# Shaping a nanobody against a YciI family protein

An arginine on a β-strand marks this site on a YciI family protein from Flavobacteriaceae, with helices and loops around it. The binder is a nanobody, numbered sequentially along its chain, as is the target. All structures and binding effects here are computed, not measured, and would need confirming in the laboratory.

Target: METNLFINYLTLTDKYKDPDNWTQEVKQVIEAHGEFLNSLGNKGTLIFAGRTVLNPEDENLFGITVIKATTIDEAKQLFKNDPAIKANVQQSVVLPFSLGIQFFTNLKQ

Starting nanobody: QVQLVESGGGLVQPGGSLRLSCAASGSTSNIFAMGWYRQAPGEQRESVASMINGVPPKYADSVKGRFTISRDNAKNTVALQMNSLKPEDTAVYYCHASVLGRWYSDFYWGQGTQVTVSS

The two are predicted to dock like this:
């Protein structure tokens, strides 16, 4: 069966757009989020993830995660397990995605 | 670990000028932004001016046209030229630096320097 791609568009919730709210506990949640993504990559589910490199209060700060799943509901259920979403540090919009053109091998130069 | 050292604060009359300076030391290779925040008594800390690598400077509306931020990336220093100072600019000014980590960015603050604008 062919799999589909879904993009998870991630932004900080309002509380955590304030750098003063980035406690050690919050940093540990974001580290757990990173480990969650790593585990998806090891299972072959995660295609790529990244973020804009900006300060938390910047309106243009966002992250994206692209995964394989059969349906959008399956993708949404998967991301509900994300520690950052569970802790309400980040919020998520999941959409169908098409990987049109890629040259990821250019990063290995 | 990044350490930030500010200088240049002080007491000045309305309409005067001050130049703040900040130097970063320590593990500075992943600094992607430097800038200035300020905190007036009883208020939250607010962004005043910032420079992200490769991006034009950003200023708070209240200081635009009066303050100019500059950065020397080779020396990891940032300066804030403050002209036409007003009493409402009175605050503790903090240098900040943002460091790119694997999963999150980390923020470092200086100890702050007092700027007082009073006749």

At the outset, the binder's CDR3 loop hydrogen-bonds through its backbone to that arginine, target Arg51. Binder Tyr37 hydrogen-bonds to target Glu57, and binder Asp106 forms a salt bridge with target Lys27. Each round makes swaps in the template, meaning the best binder so far.

## Round 1

Is the Leu100→Trp, Arg102→Glu variant expected to outperform the template?

Prediction: No, it underperforms.

In the template, CDR3's Leu100 rests against target Val53, while the backbone of binder Arg102 bonds to target Arg51. The variant has no reliable pose. Added bulk or the reversed charge could be responsible.

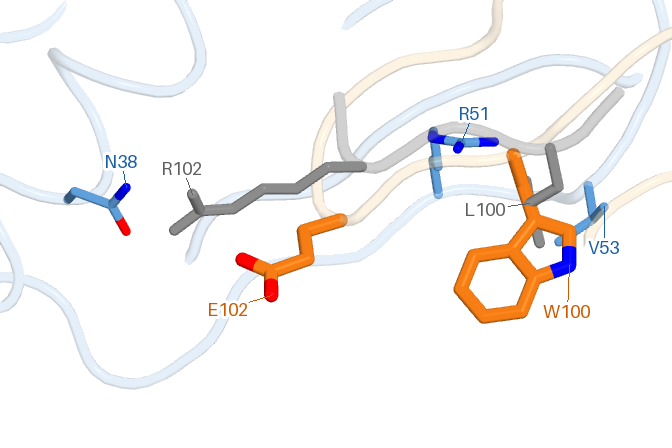
Leu100→Trp and Arg102→Glu near target Asn38, Arg51 and Val53, with old side chains gray, new ones orange and target residues blue. Each close-up shows one of several predicted models, with close polar atoms joined by dashes; a bond that most other predictions lack is treated as absent in the text.

## Round 2

Does Trp103→Ser cost the binder predicted affinity?

Prediction: Yes, affinity is lost.

Trp103, in CDR3, lies against target Gly34 and bonds through its backbone to target Arg51. With serine, the model cannot place the binder confidently. Glycine leaves an open patch on a helix, which a broad ring probably covers better than a small polar group.

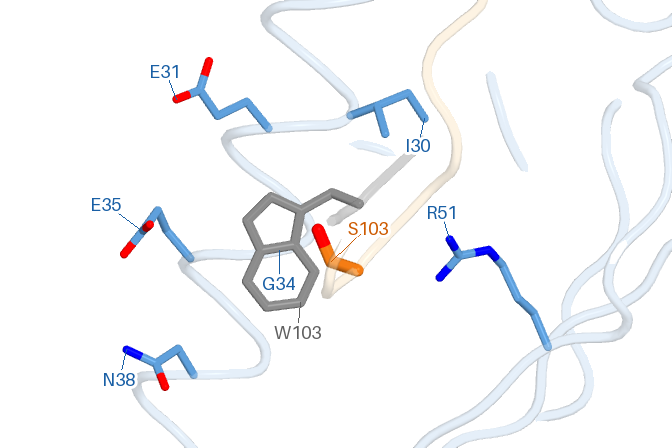
Trp103→Ser near target Ile30, Gly34 and Arg51.

## Round 3

Should Phe32→Trp with Trp103→Thr count as a predicted downgrade?

Prediction: Yes, a downgrade.

Phe32, in CDR1, nestles against target Val53 and Leu54. The variant enlarges this ring while removing the one over target Gly34, and no dependable pose emerges. Losing binder Trp103 may be enough, given round 2.

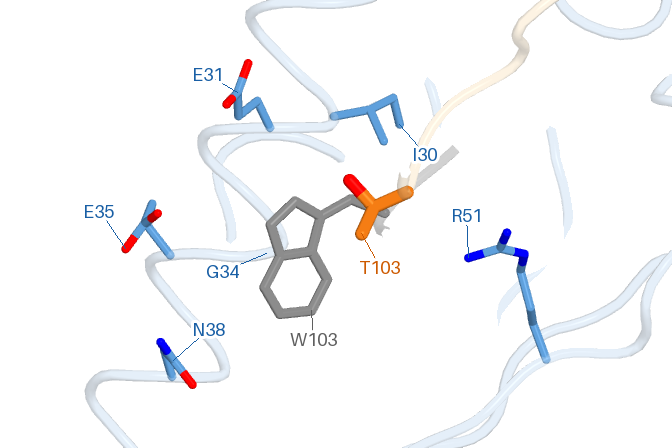
Trp103→Thr, laid onto the template's pose, near target Ile30, Gly34 and Arg51.

## Round 4

Is the modelled binder worse after Ser98→His and Gly101→Pro?

Prediction: Yes, it binds worse.

In CDR3, Ser98 hydrogen-bonds to target Asn55, and the Gly101 backbone to target Arg51. The variant's placement is uncertain. Histidine is much bulkier than serine, and proline stiffens the loop and lacks a backbone NH, so either could interfere.

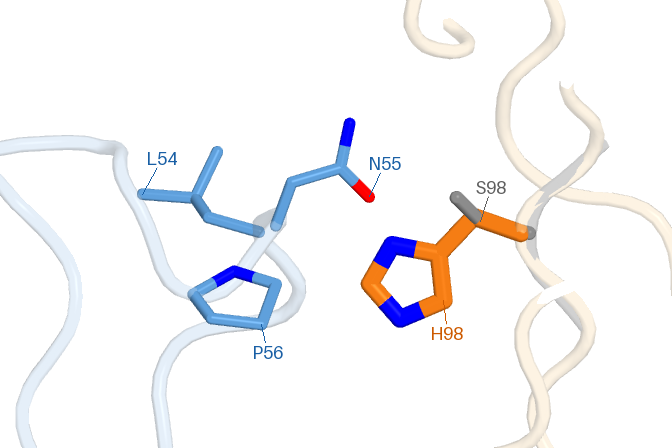
Ser98→His, laid onto the template's pose, beside target Leu54, Asn55 and Pro56.

## Round 5

Is the Ser98→Asp variant predicted to be stronger or weaker than the template?

Prediction: Weaker.

This swap alone replaces the hydroxyl that bonds to target Asn55, and leaves no trustworthy pose. Aspartate cannot normally donate a side-chain hydrogen bond, and its charge may be unwelcome near target Glu57 and Asp58.

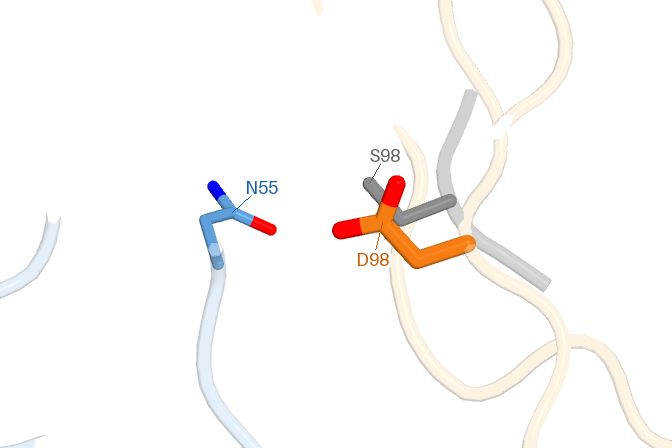
Ser98→Asp beside target Asn55.

## Round 6

Is the Phe32→Ile, Ser105→Lys variant expected to beat the template?

Prediction: No, it falls short.

Ser105, in CDR3, only grazes target Arg51. Lysine would bring like charges together, while isoleucine removes the binder's ring from target Val53 and Leu54. Without a settled pose, both explanations remain guesses.

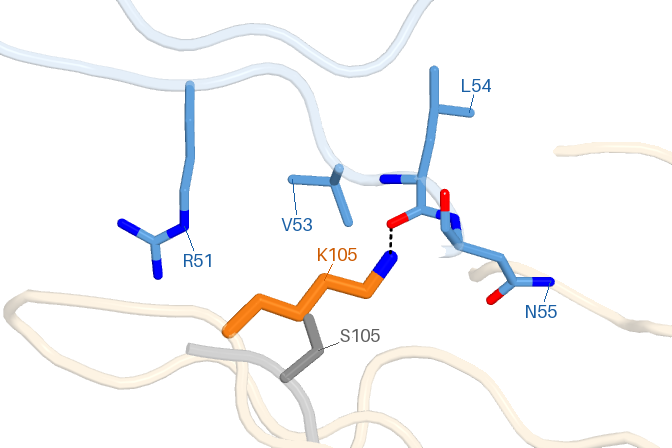
Ser105→Lys near target Arg51, Val53, Leu54 and Asn55.

## Round 7

Does predicted affinity fall with Phe32→Leu and Tyr104→Gln?

Prediction: Yes, it falls.

Tyr104, in CDR3, leans on target Ile30. Together the swaps remove aromatic rings from that helix and from the target's Val53–Leu54 loop, plausibly thinning the hydrophobic contact. The model offers no convincing pose to check this against.

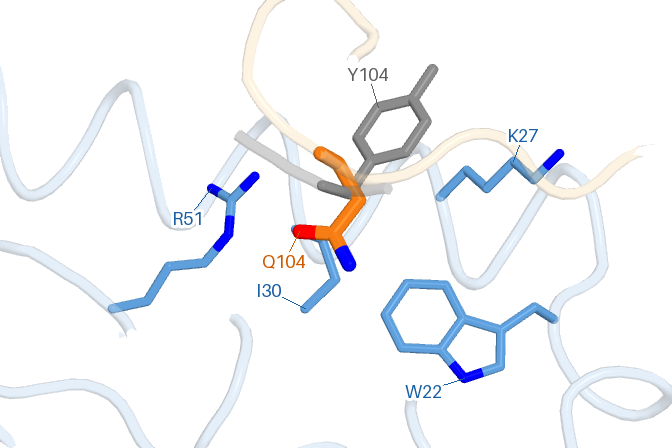
Tyr104→Gln, laid onto the template's pose, near target Trp22, Lys27, Ile30 and Arg51.

## Round 8

Would Arg102→Trp with Trp103→Tyr be a step down in the model?

Prediction: Yes, a step down.

Both original residues bond to target Arg51 through their backbones. Tyrosine keeps a ring for target Gly34, yet the variant cannot be placed reliably. The smaller ring may cover too little, or its bulky new neighbor may disturb the loop.

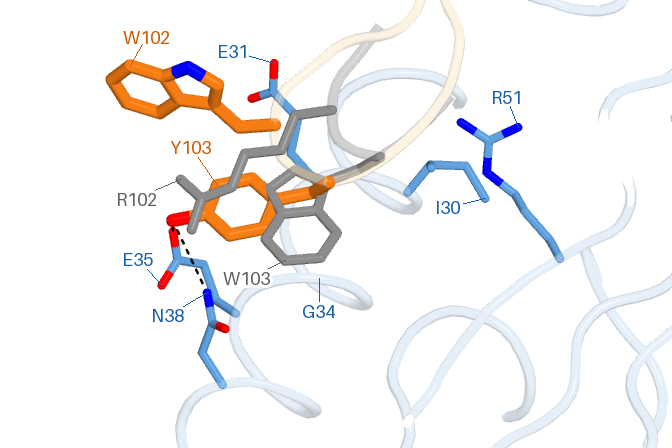
Arg102→Trp and Trp103→Tyr near target Gly34, Asn38 and Arg51.

## Round 9

Do Phe32→Met and Ser105→Leu make a worse binder, as computed?

Prediction: Yes, it binds less well.

Flexible methionine replaces the ring on target Val53 and Leu54, and leucine puts nonpolar bulk near the charged target Arg51. Either might fit poorly, but the pose is too uncertain to tell.

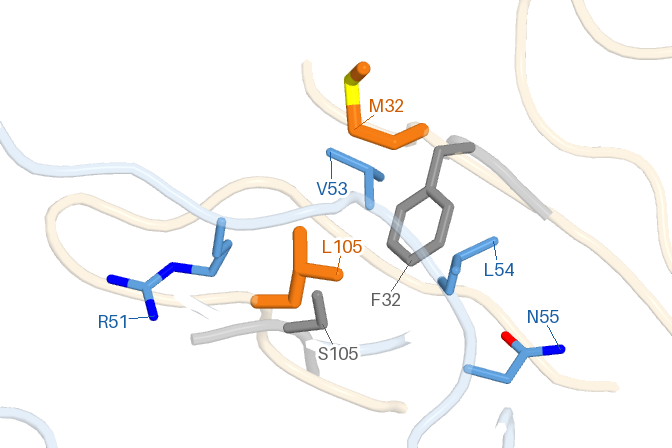
Phe32→Met and Ser105→Leu near target Arg51, Val53 and Leu54.

## Round 10

Is the Gly101→Arg, Arg102→Ile variant a stronger or weaker binder in the model?

Prediction: Stronger, and it becomes the template.

Both positions keep their backbone bonds to target Arg51, and the differences appear nearby. Binder Trp103 reaches target Leu37, binder Tyr104 meets target Trp22, and binder Ser105 hydrogen-bonds to the backbone of target Leu54. Binder Phe107 leaves target Pro56. Replacing flexible glycine and adding β-branched isoleucine may steady the loop, though neither swap can claim the gain alone.

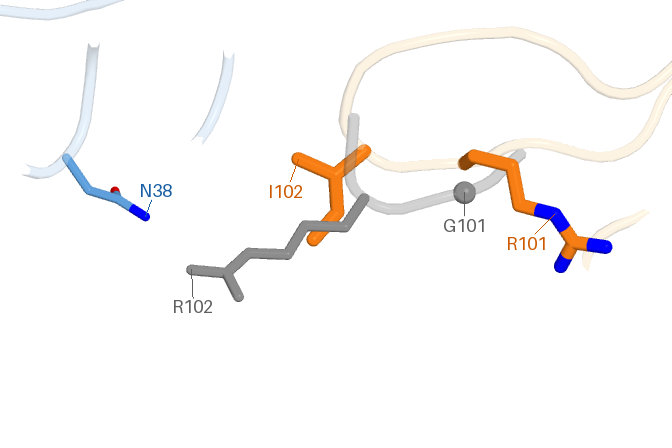
Gly101→Arg and Arg102→Ile near target Asn38.

## Round 11

Does the model favor Ser98→Thr with Trp103→Ala over the template?

Prediction: No, it underperforms by a wide margin.

Alanine offers only a methyl group where tryptophan covers target Gly34 and Leu37. Threonine retains a hydroxyl for target Asn55 but adds a branch. No credible pose results. The missing ring is the likelier cause, although the swaps are not separated.

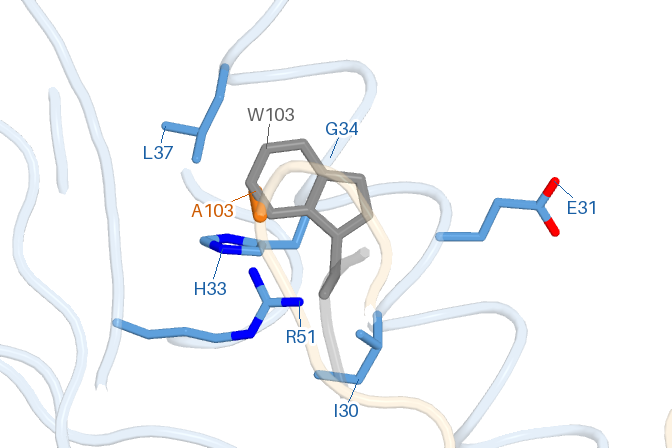
Trp103→Ala near target His33, Gly34, Leu37 and Arg51.

## Round 12

Is affinity expected to drop with Phe32→Leu and Tyr104→Phe?

Prediction: Yes, it drops.

Binder Leu32 keeps target Val53 but loses Leu54. Binder Phe104 retains tyrosine's contacts with target Trp22, Lys27, Ile30 and Arg51, and adds Glu31. Elsewhere, binder Lys58 forms a salt bridge with target Asp58 and binder Phe107 regains target Pro56, but binder Ser105 loses its bond to target Leu54. The weakened hold on that leucine may outweigh the additions.

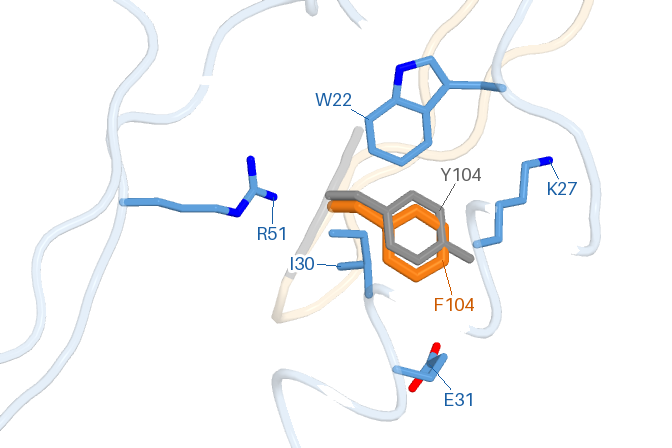
Tyr104→Phe among target Trp22, Lys27, Ile30, Glu31 and Arg51.

## Round 13

Should Phe107→Ile be considered a downgrade in predicted binding?

Prediction: No, an upgrade, and the swap is carried forward.

Phe107, late in CDR3, touches target Pro19 and Asn55. Isoleucine keeps these and adds target Pro56, while binder Trp103 extends to target Ala49. A compact, branched side chain seems to fit between the prolines better than a flat ring.

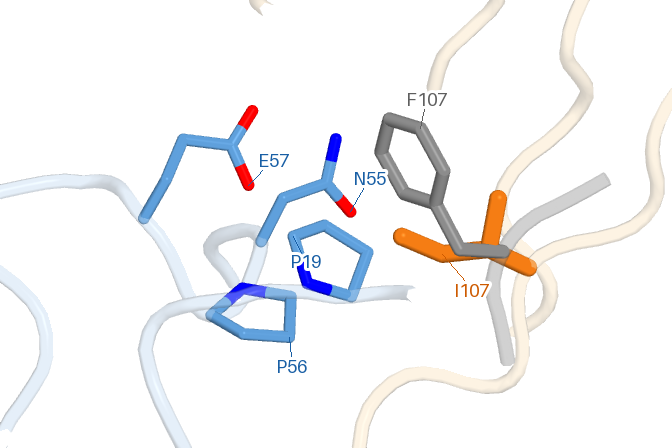
Phe107→Ile near target Pro19, Asn55, Pro56 and Glu57.

## Round 14

Is binding computed to be worse after Ala33→Ser and Val55→Leu?

Prediction: No, it is better, and both swaps join the template.

Neither Ala33 in CDR1 nor Val55 in CDR2 makes a lasting target contact. The new serine hydrogen-bonds to target Asn55, and the leucine just brushes target Leu54. Binder Ile107 loses touch with target Asn55. The added hydrogen bond is a plausible source of the gain, but serine is not tested alone.

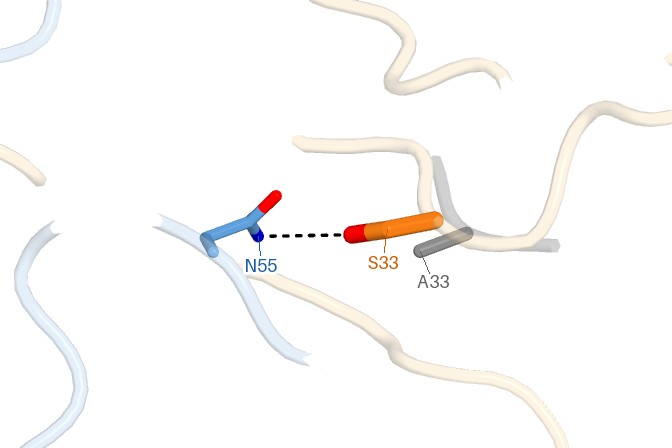
Ala33→Ser beside target Asn55.

## Round 15

Does Tyr104→Met give a stronger or weaker predicted binder?

Prediction: Much weaker.

Methionine keeps target Ile30 and the backbone bond to target Arg51, but loses target Trp22 and Lys27. Binder Ile102 and Ser105 also lose their bonds to target Arg51 and Leu54, respectively. Binder Arg101 gains a salt bridge to target Glu31, and binder Ile107 picks up target Trp22 and Lys27, without making up the difference. The ring probably braces the surrounding loop.

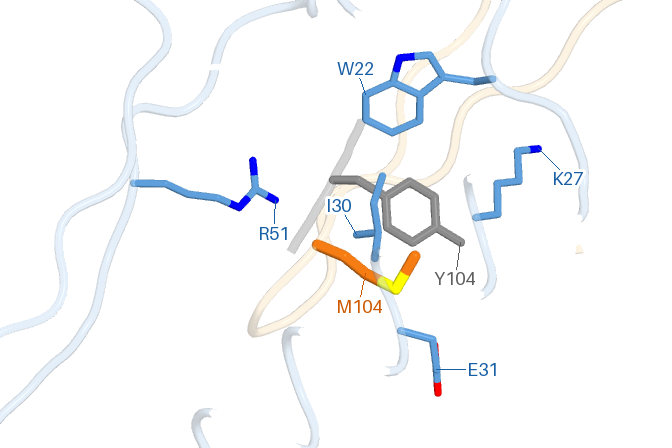
Tyr104→Met among target Trp22, Lys27, Ile30, Glu31 and Arg51.

## Round 16

Is the Gly54→Asn variant expected to outperform the template?

Prediction: No, it is about on par, so the template stays.

Neither residue at this CDR2 position makes steady contact with the target, which probably explains the indifference.

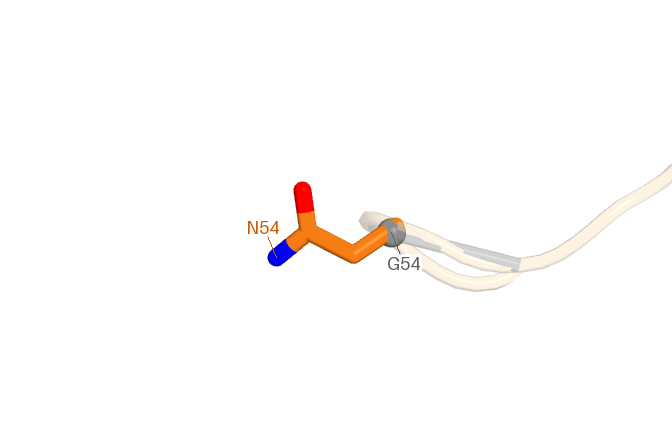
Gly54→Asn, with no target residue close enough to draw.

## Round 17

Does the Ile102→Glu, Trp103→Gln variant lose predicted affinity?

Prediction: Yes, a great deal.

Glutamate preserves the backbone bond to target Arg51. Glutamine still touches target Gly34 and Leu37, but lacks tryptophan's reach to target His33 and Ala49. Binder Tyr104 slips from target Trp22 and Lys27 toward Glu31, and binder Ser105 releases target Leu54. New contacts from binder Arg45 and Ile107, to target Asp20 and Trp22 respectively, do not compensate. Two polar replacements appear to unseat the loop.

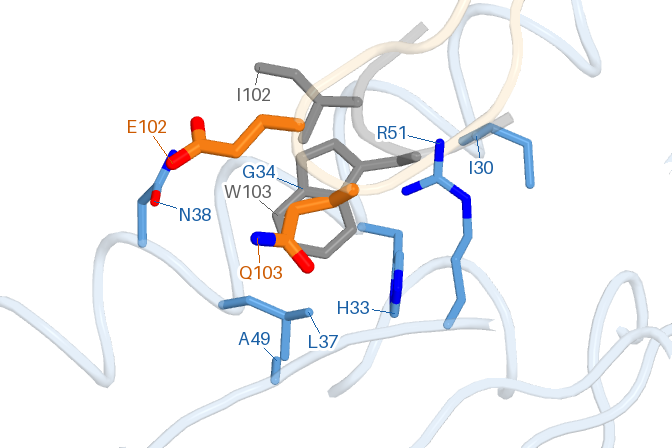
Ile102→Glu and Trp103→Gln near target His33, Gly34, Leu37, Ala49 and Arg51.

## Round 18

Would Arg101→Tyr count as a downgrade in the model?

Prediction: Yes, a large one.

The backbone bond to target Arg51 survives, but binder Trp103 loses target His33, and binder Tyr104 trades target Trp22 and Lys27 for Glu31. Binder Arg45 and Asp106 gain packing on target Asp20 and Lys27, respectively. Arginine may help position the loop, though its own contacts do not explain so large an effect.

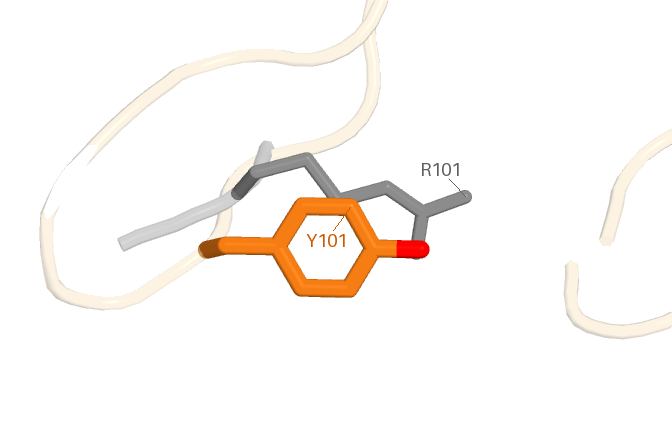
Arg101→Tyr, with no target residue close enough to draw.

## What this target wants

The best design comes from round 14 and carries Ala33→Ser, Val55→Leu, Gly101→Arg, Arg102→Ile and Phe107→Ile. It is predicted to bind far better than the start, with moderate confidence in the interface.

Final nanobody: QVQLVESGGGLVQPGGSLRLSCAASGSTSNIFSMGWYRQAPGEQRESVASMINGLPPKYADSVKGRFTISRDNAKNTVALQMNSLKPEDTAVYYCHASVLRIWYSDIYWGQGTQVTVSS

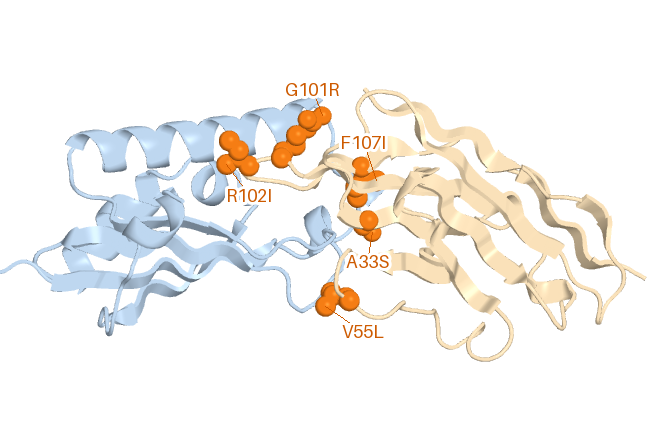
The final complex, with the target pale blue, the binder pale orange and side chains that differ from the start as orange spheres.

The predictions favor a CDR3 whose backbone bonds to target Arg51, with arginine and isoleucine at binder positions 101 and 102. Next they favor two aromatic side chains: binder Trp103 over target His33, Gly34, Leu37 and Ala49, and binder Tyr104 against target Trp22, Lys27 and Ile30. Compact Ile107 on the binder suits target Pro19 and Pro56.

Along the target's loop, the model prefers binder Phe32 and Leu100 against the hydrophobic Val53–Leu54 stretch, although swaps there are only tested in pairs. Small hydroxyls fit the polar partners: binder Ser33 and Ser98 for target Asn55, and binder Ser105 for target Arg51 and the Leu54 backbone. Binder Tyr37 and Asp106 keep their polar contacts but go untested.

Single swaps argue against aspartate at binder position 98, tyrosine at 101, serine at 103 and methionine at 104, and every variant lacking Trp103 is predicted to bind worse. The predictions do not favor new peripheral contacts that come at the cost of the aromatic packing or the hold on target Leu54.